Design review of a minibinder against an MCBG-like protein

The target was an MCBG-like protein from the Bacteroidota/Chlorobiota group.

Target sequence: MENQIEEQVFNNKNLLNYSFANSYESCQFTNCNFSTGNLKGILFIDCEFEECDLSNVNLDHTSFQNCNFKACKMMGLLFNNCEPFAFSISVNQCILNHSSFFGMKLNKTLFQHSKLMEVDFSSAYLSHSKFLNSDLFGAVFQNTNLTKADFSSAQNYIIDPENNKLKGAKFSLDQVSGLLNKYQIIID

Starting binder sequence: MRIIFENKKDKVYVMVSYDENGKPRKARILYMDDEGNVYKSFVTEKAEEIVELAKKDPNFRIKLVRFR

Here is the predicted structure of the unmutated complex.
């Protein structure tokens, strides 16, 4: 029956098959297991997730407004199925491998200290986004707006400069060869 | 239930939650930039006053957003 939950803390919960409220505002989830569960249509506003497992959760029409994830497992998530209105997340020390942000508006989004292996960023808007100390091995950037995005501490990216908007983007010298992969040149 | 009043001209959105009796309970006012990012927001429990102001302003329209 609870329509809206505010300012609550959930510690060490197994939330698989949990009967969620319609919305959570200013809530903290610590060491909670959501994996393979269903968050369809649930609204999260100003929520913190720490040490949670959200891998393979159904995000159809889930809304994340100003939500922060720290030390979370977030593998196989289709964020592009989320409600787009006011969507905003930040991730720190998270594993997002195999997740999708296809076609999403992610301008100014912060990914830090995270594993983003094989994440789909195709058609996304990532202007002024930051990929601080993050591993992008196998991540896909196709027709992606990366204007002024910061890759200066990111690793293992392959980004075709002729197929992405890169004006003003920052790259480190030791990783910038990831922009040249399509040319099949040899760099010693 | 949440209802969103949208002012596209000024890029201001008012998200209103309602209690079990259908009375406005809380309003969250969101300011968005040209890219749709929220750059400032306010929360108030004076939701009835905010709803009345939004209904009187011809630039505000109801935006349907699906929540559970």
């Amino acid at each position: 029956m609870e329509n809206q939950i505010e300012e609550q803390v959930f510690n060490n919960k197994n939330l698989l098959n949990y009967s969620f409220a319609n919305s959570y505002e200013s809530c903290q989830f610590t060491n909670c297991n959501f994996s393979t569960g269903n968050l369809k249509g649930i609204l999260f506003i100003d929520c913190e997730f720490e040490e949670c497992d959200l891998s393979n959760v159904n995000l159809d029409h889930t809304s994340f407004q100003n939500c922060n994830f720290k030390a979370c497992k977030m593998m196989g998530l289709l964020f592009n199925n989320c409600e787009p209105f006011a969507f905003s997340i930040s991730v720190n020390q998270c594993i997002l491998n195999h997740s999708s942000f296809f076609g999403m508006k992610l301008n100014k989004t912060l990914f830090q200290h995270s594993k983003l292996m094989e994440v789909d960023f195709s058609s996304a808007y990532l202007s002024h986004s930051k990929f601080l100390n993050s591993d992008l091995f196998g991540a896909v950037f196709q027709n992606t707006n990366l204007t002024k995005a910061d890759f200066s501490s990111a690793q293992n990216y392959i980004i075709d400069p002729e197929n992405n908007k890169l004006k003003g983007a920052k790259f480190s010298l030791d990783q910038v060869s990831g922009l040249l992969n399509k040319y099949q040149i040899i760099i010693d | 239930m949440r209802i969103i009043f949208e002012n596209k001209k000024d890029k201001v959105y008012v998200m209103v939650s309602y209690d079990e009796n259908g009375k406005p309970r809380k309003a969250r006012i969101l300011y968005m930039d040209d890219e749709g990012n929220v750059y400032k927001s306010f929360v108030t429990e004076k939701a009835e006053e905010i709803v009345e102001l939004a209904k009187k302003d011809p630039n505000f329209r109801i935006k349907l957003v699906r929540f559970r």

Every structure described here, and every gain or loss in binding, was a computational estimate rather than a measurement.

Round 1 made the binder substitutions R2→Q, N37→Q and R68→I. R2 had hydrogen-bonded to target S23 and formed a salt bridge with target E25, while N37 had bonded to the target backbone at N107, and R68 at K40 and G41. Owing to these changes, the complex was predicted to weaken, and the starting sequence remained the working design. The binder shifted: Q37 kept its bond, but Q2 only grazed target L43, and I68 lay against target N22. The polar contacts lost at positions 2 and 68 were a likely cost.

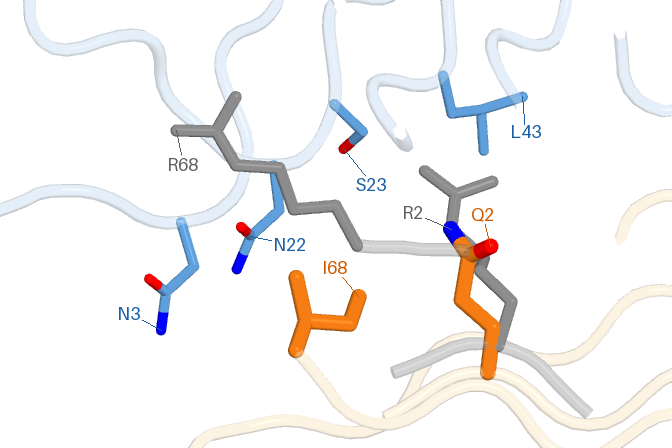
R68→I and R2→Q near target N22, S23 and L43, with the old binder overlaid on the new pose, old side chains gray, new ones orange and target residues blue. These views use one predicted model apiece and draw its polar contacts as dashes; some don't hold up in repeat predictions, and the text doesn't count them.

Round 2 tried L30→F and N37→P. L30, on strand 3, had rested against target F85, and N37, in a loop, had bonded to target N107. If tested, this variant would be expected to fall behind the working design. F30 reached target F85 and A86, and P37 met target N107 and K108, but binder D33 and E35 lost their holds on target K108, N107 and S127. Either the bulkier ring or the rearranged loop could have been responsible.

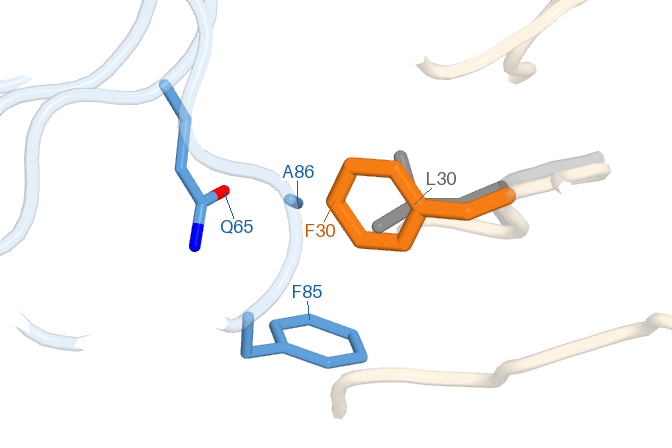
L30→F beside target Q65, F85 and A86.

Round 3 combined M15→Q, N37→P and R66→F. M15, on strand 2, had only brushed target I45, Q65 and F85; N37 had bonded to target N107; and R66, on strand 5, had leaned on target H61. Following these substitutions, predicted binding was greatly enhanced, and the variant became the working design. Q15 hydrogen-bonded to target Q65, F66 lay against target E83, and binder L64 and F67 picked up target F85 and N22, respectively. An amide partner plausibly suited target Q65 better than methionine did, although no substitution was isolated. The P37 loop changed much as in round 2, which cast suspicion on F30 in that earlier result.

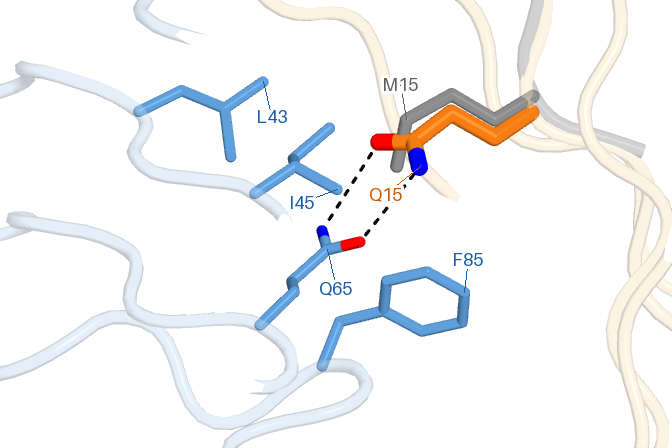
M15→Q among target L43, I45, Q65 and F85.

Consider R25→L, G36→A and F66→N, the substitutions of round 4. R25 had hydrogen-bonded to target Q4 and paired with target E6, G36 had skimmed target N107, and F66 had contacted target E83. Relative to the working design, computed affinity was sharply lowered. The pose moved, L25 found no lasting partner, A36 made only faint contacts, and N66 scarcely reached target E83. Removing a positive charge beside an acidic residue probably hurt, as may the loss of the ring.

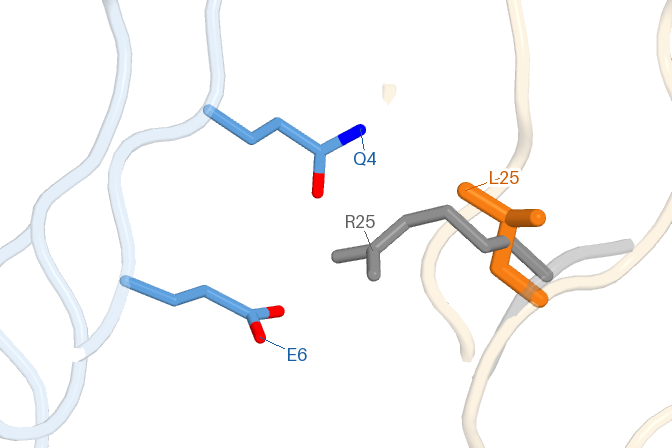
R25→L opposite target Q4 and E6.

Round 5 introduced E20→S, L30→F and G36→A. E20 had sat near the similarly charged target E2, L30 against target F85, and G36 loosely by target N107. By prediction, the set probably impaired binding severely. S20 grazed target M1, F30 again covered target F85 and A86, and A36 met target K108. Meanwhile binder R2 lost its salt bridge to target E25, and F67 left target N22 and L43. The added bulk may have disturbed the fit elsewhere, outweighing any relief of charge repulsion.

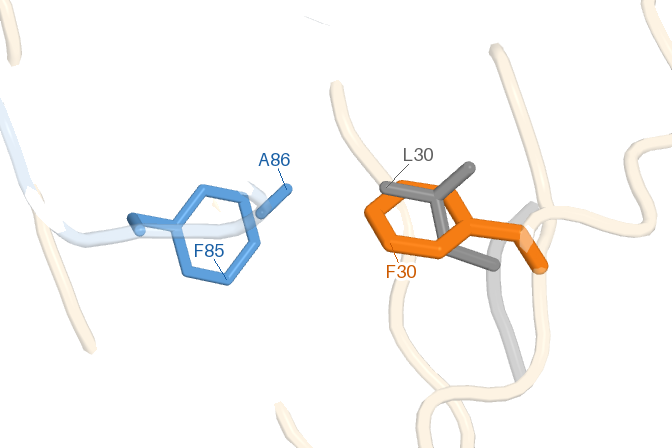
L30→F next to target F85 and A86.

Round 6 paired I4→Y with E35→Y. I4, on strand 1, had nestled against target F85, while E35 had only brushed target K105 and N107. The computed effect was strongly unfavorable for binding. The variant could not be placed reliably on the target, so there were no new contacts to explain the result.

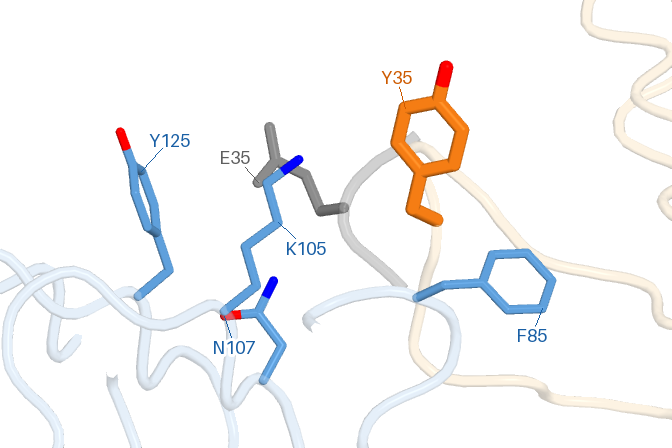
E35→Y near target F85, K105, N107 and Y125, with the variant overlaid on the earlier design's pose.

Round 7 made E20→D, L30→A and D34→H. E20 had been close to target E2, L30 had contacted target F85, and D34 had skimmed target K105. Owing to these substitutions, the modelled complex weakened greatly. D20 and H34 made only glancing contacts, A30 fell short of target F85, and binder K26 lost its salt bridge to target E25. Alanine was probably too small to replace leucine against the ring.

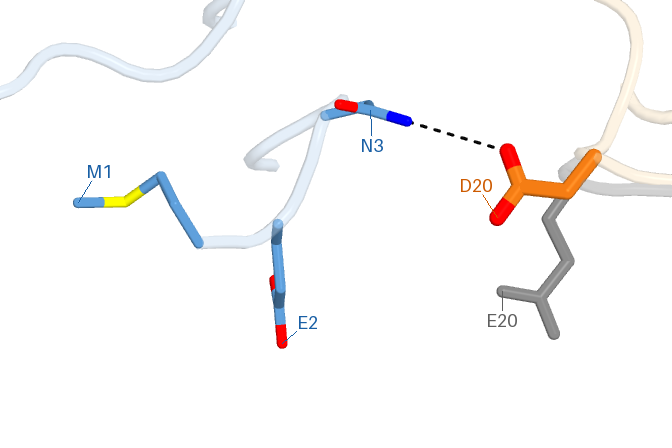
E20→D beside target M1, E2 and N3.

Round 8 tried Y18→L and F67→Y. The backbone of Y18 had bonded to target Q4, and F67 had rested on target N22 and L43. If tested, the pair would be expected to trail the working design. L18 kept the backbone bond, while Y67 settled on target L43 and S63. Binder K63 and L64 came away from target F85, and F66 from target E83, suggesting that accommodating the hydroxyl unsettled strand 5.

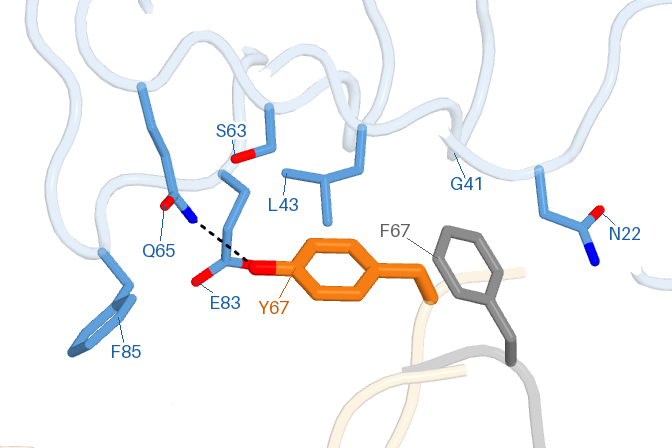
F67→Y among target N22, L43, S63, E83 and F85.

Round 9 combined R2→N and E20→V. R2 had engaged target S23, E25 and L43, and E20 had lain near target E2. Following these changes, predicted binding was much reduced. N2 kept only target L43, and V20 hardly reached target N3. As in round 1, a shorter amide at position 2 seemed unable to supply the bonds to target S23 and E25.

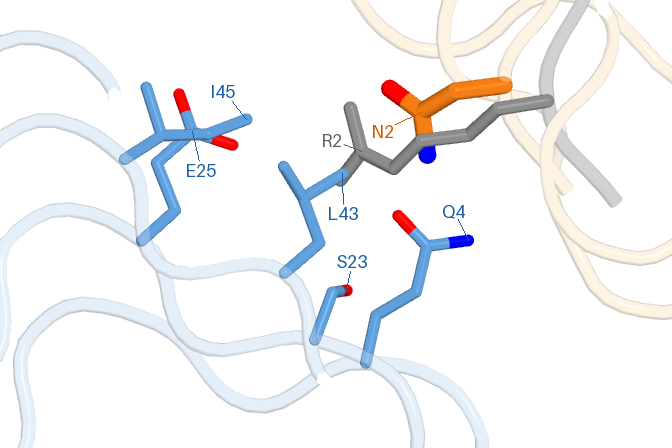
R2→N facing target S23, E25 and L43.

Consider round 10, with R25→K, K26→Y and L30→M, all on strand 3. R25 had engaged target Q4 and E6, K26 had bridged target E6 and E25, and L30 had touched target F85. Modelled affinity fell far below that of the working design. K25 kept target E6 but lost Q4, Y26 offered target E25 a hydrogen bond in place of the salt bridges, and M30 stayed on target F85. Poorer charge pairing with this acidic patch was a likely cause.

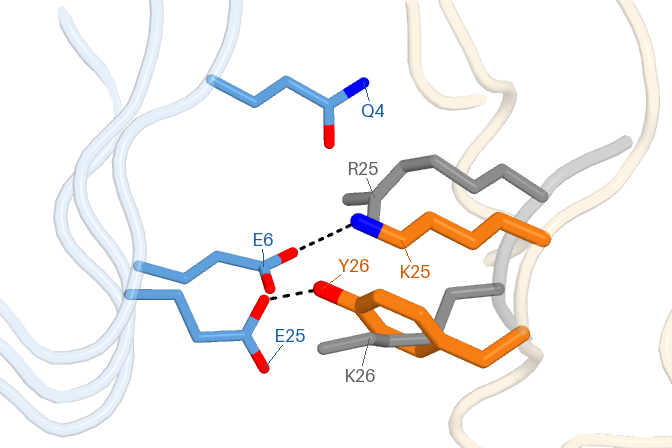
K26→Y and R25→K opposite target Q4, E6 and E25.

Round 11 introduced R2→Y and I4→V on strand 1. R2 had contacted target S23, E25 and L43, and I4 target F85. The prediction was that the pair probably improved binding, and both were carried into the working design. Y2 hydrogen-bonded to target S23 and E25 while lying against Q4, S23 and L43, and V4 retained target F85. Binder F66 also gained target L43, and F67 gained target G41. Tyrosine apparently kept arginine's polar partners while adding a broad surface, although valine's share could not be separated.

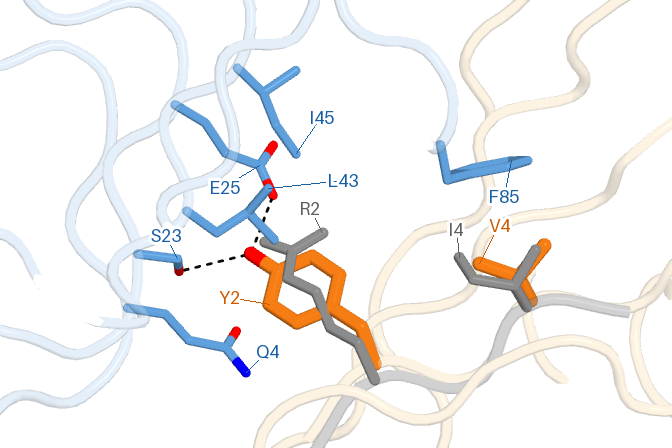
R2→Y and I4→V with target Q4, S23, E25, L43 and F85.

Round 12 made L30→W, K63→Y and F66→M. L30 and K63 had both leaned on target F85, and F66 on target L43 and E83. The predicted effect on binding was strongly unfavorable. W30 and Y63 still touched target F85, with W30 also reaching Q65, but M66 kept only target L43, and binder Y2 lost its bond to target E25. Large rings around target F85 may have strained the surrounding fit.

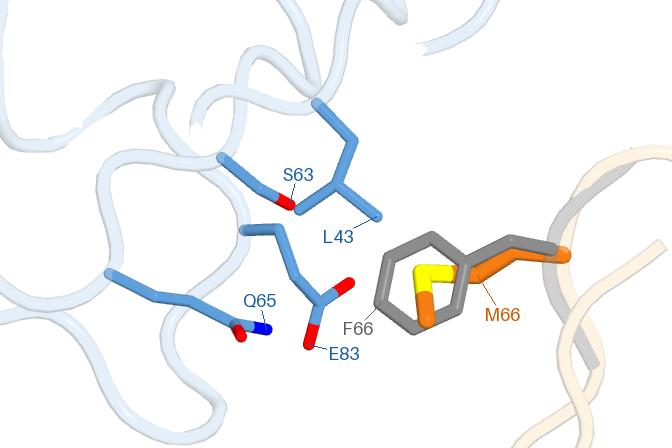
F66→M near target L43, S63, Q65 and E83.

Round 13 tried R28→S, D34→E and F67→Y. R28 had bridged target E25 and D46 while resting on I45, the backbone of D34 had bonded to target K105, and F67 had contacted target N22, G41 and L43. Owing to these changes, the complex was computed to weaken greatly. Neither S28 nor E34 held a lasting contact. Y67 bonded to the target backbone at N22, G41 and I42, but this apparently could not offset the lost salt bridges.

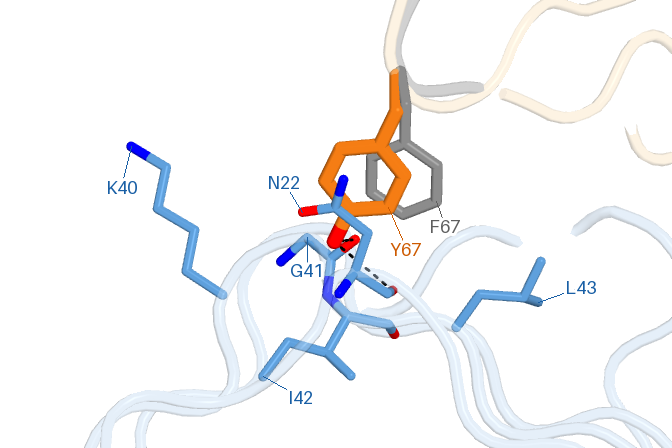
F67→Y beside target N22, G41, I42 and L43.

Round 14 paired Q15→H with K63→W. Q15 had bonded to target Q65, and K63 had lain against target F85. If tested, this variant would be expected to finish far behind the working design. H15 preserved the hydrogen bond, but W63 only grazed target F85, and binder F66 left target L43. A poor fit for tryptophan on strand 5 seemed plausible, though histidine may also have contributed.

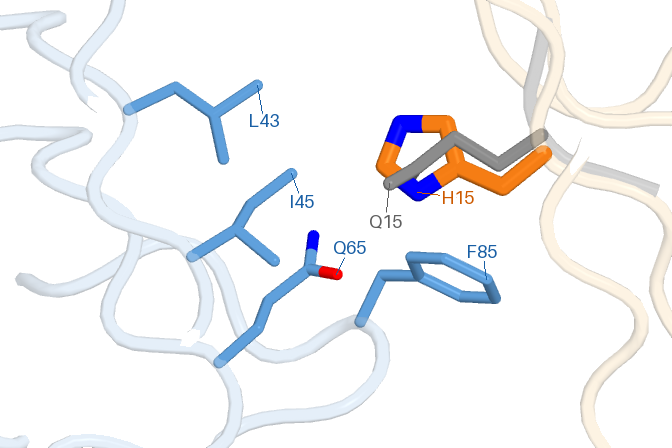
Q15→H among target L43, I45, Q65 and F85.

Round 15 combined R28→K, E35→N and L64→V. R28 had engaged target E25, I45 and D46, E35 had bonded to target N107, and L64 had touched target F85. Following these substitutions, predicted binding was reduced. V64 still met target F85, but K28 kept only target D46, N35 had no steady partner, and binder Y2 lost its bond to target E25. Lysine probably could not span the acidic residues as arginine's broader head group did.

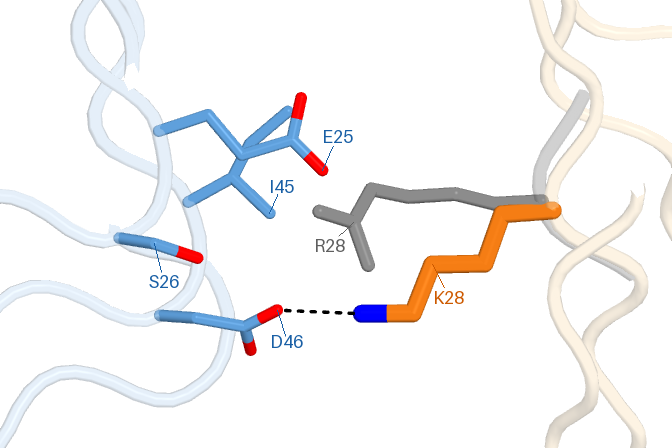
R28→K facing target E25, S26, I45 and D46.

The best design overall came from round 11. It carried R2→Y, I4→V, M15→Q, N37→P and R66→F, had a confidently modelled interface, and was predicted to bind far better than the start.

Final binder sequence: MYIVFENKKDKVYVQVSYDENGKPRKARILYMDDEGPVYKSFVTEKAEEIVELAKKDPNFRIKLVFFR

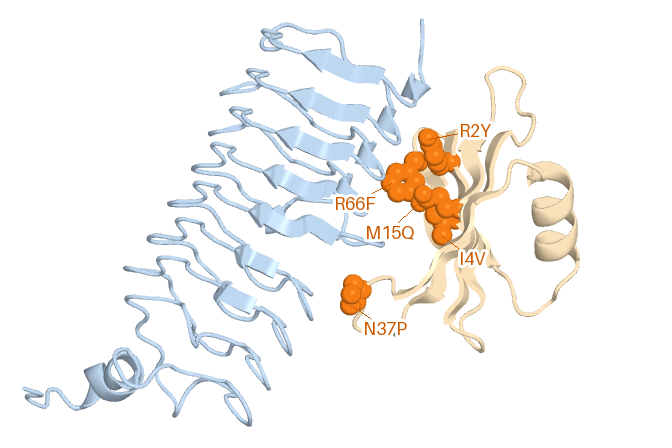
The whole final complex, with the target pale blue, the binder pale orange and side chains that differ from the start as orange spheres.

Substitutions always came in groups, so the preferences at single positions remained inferences. The predictions favored positive side chains at binder R25, K26 and R28, facing target E6, E25 and D46, with arginine preferred at 25 and 28. They also favored a side chain at binder position 2 that bonded to both target S23 and E25, as tyrosine did, and glutamine at 15 opposite target Q65. Target F85 was best surrounded by binder V4, Y13, L30, M32, K63 and L64, with phenylalanines at binder 66 and 67 covering target L43 and proline at 37 against target K108. The changes to avoid, by these predictions, were neutral residues at binder 25, 26 or 28, short amides at 2, alanine at 30, tyrosine at 67, and new aromatic rings at 4, 30 or 63.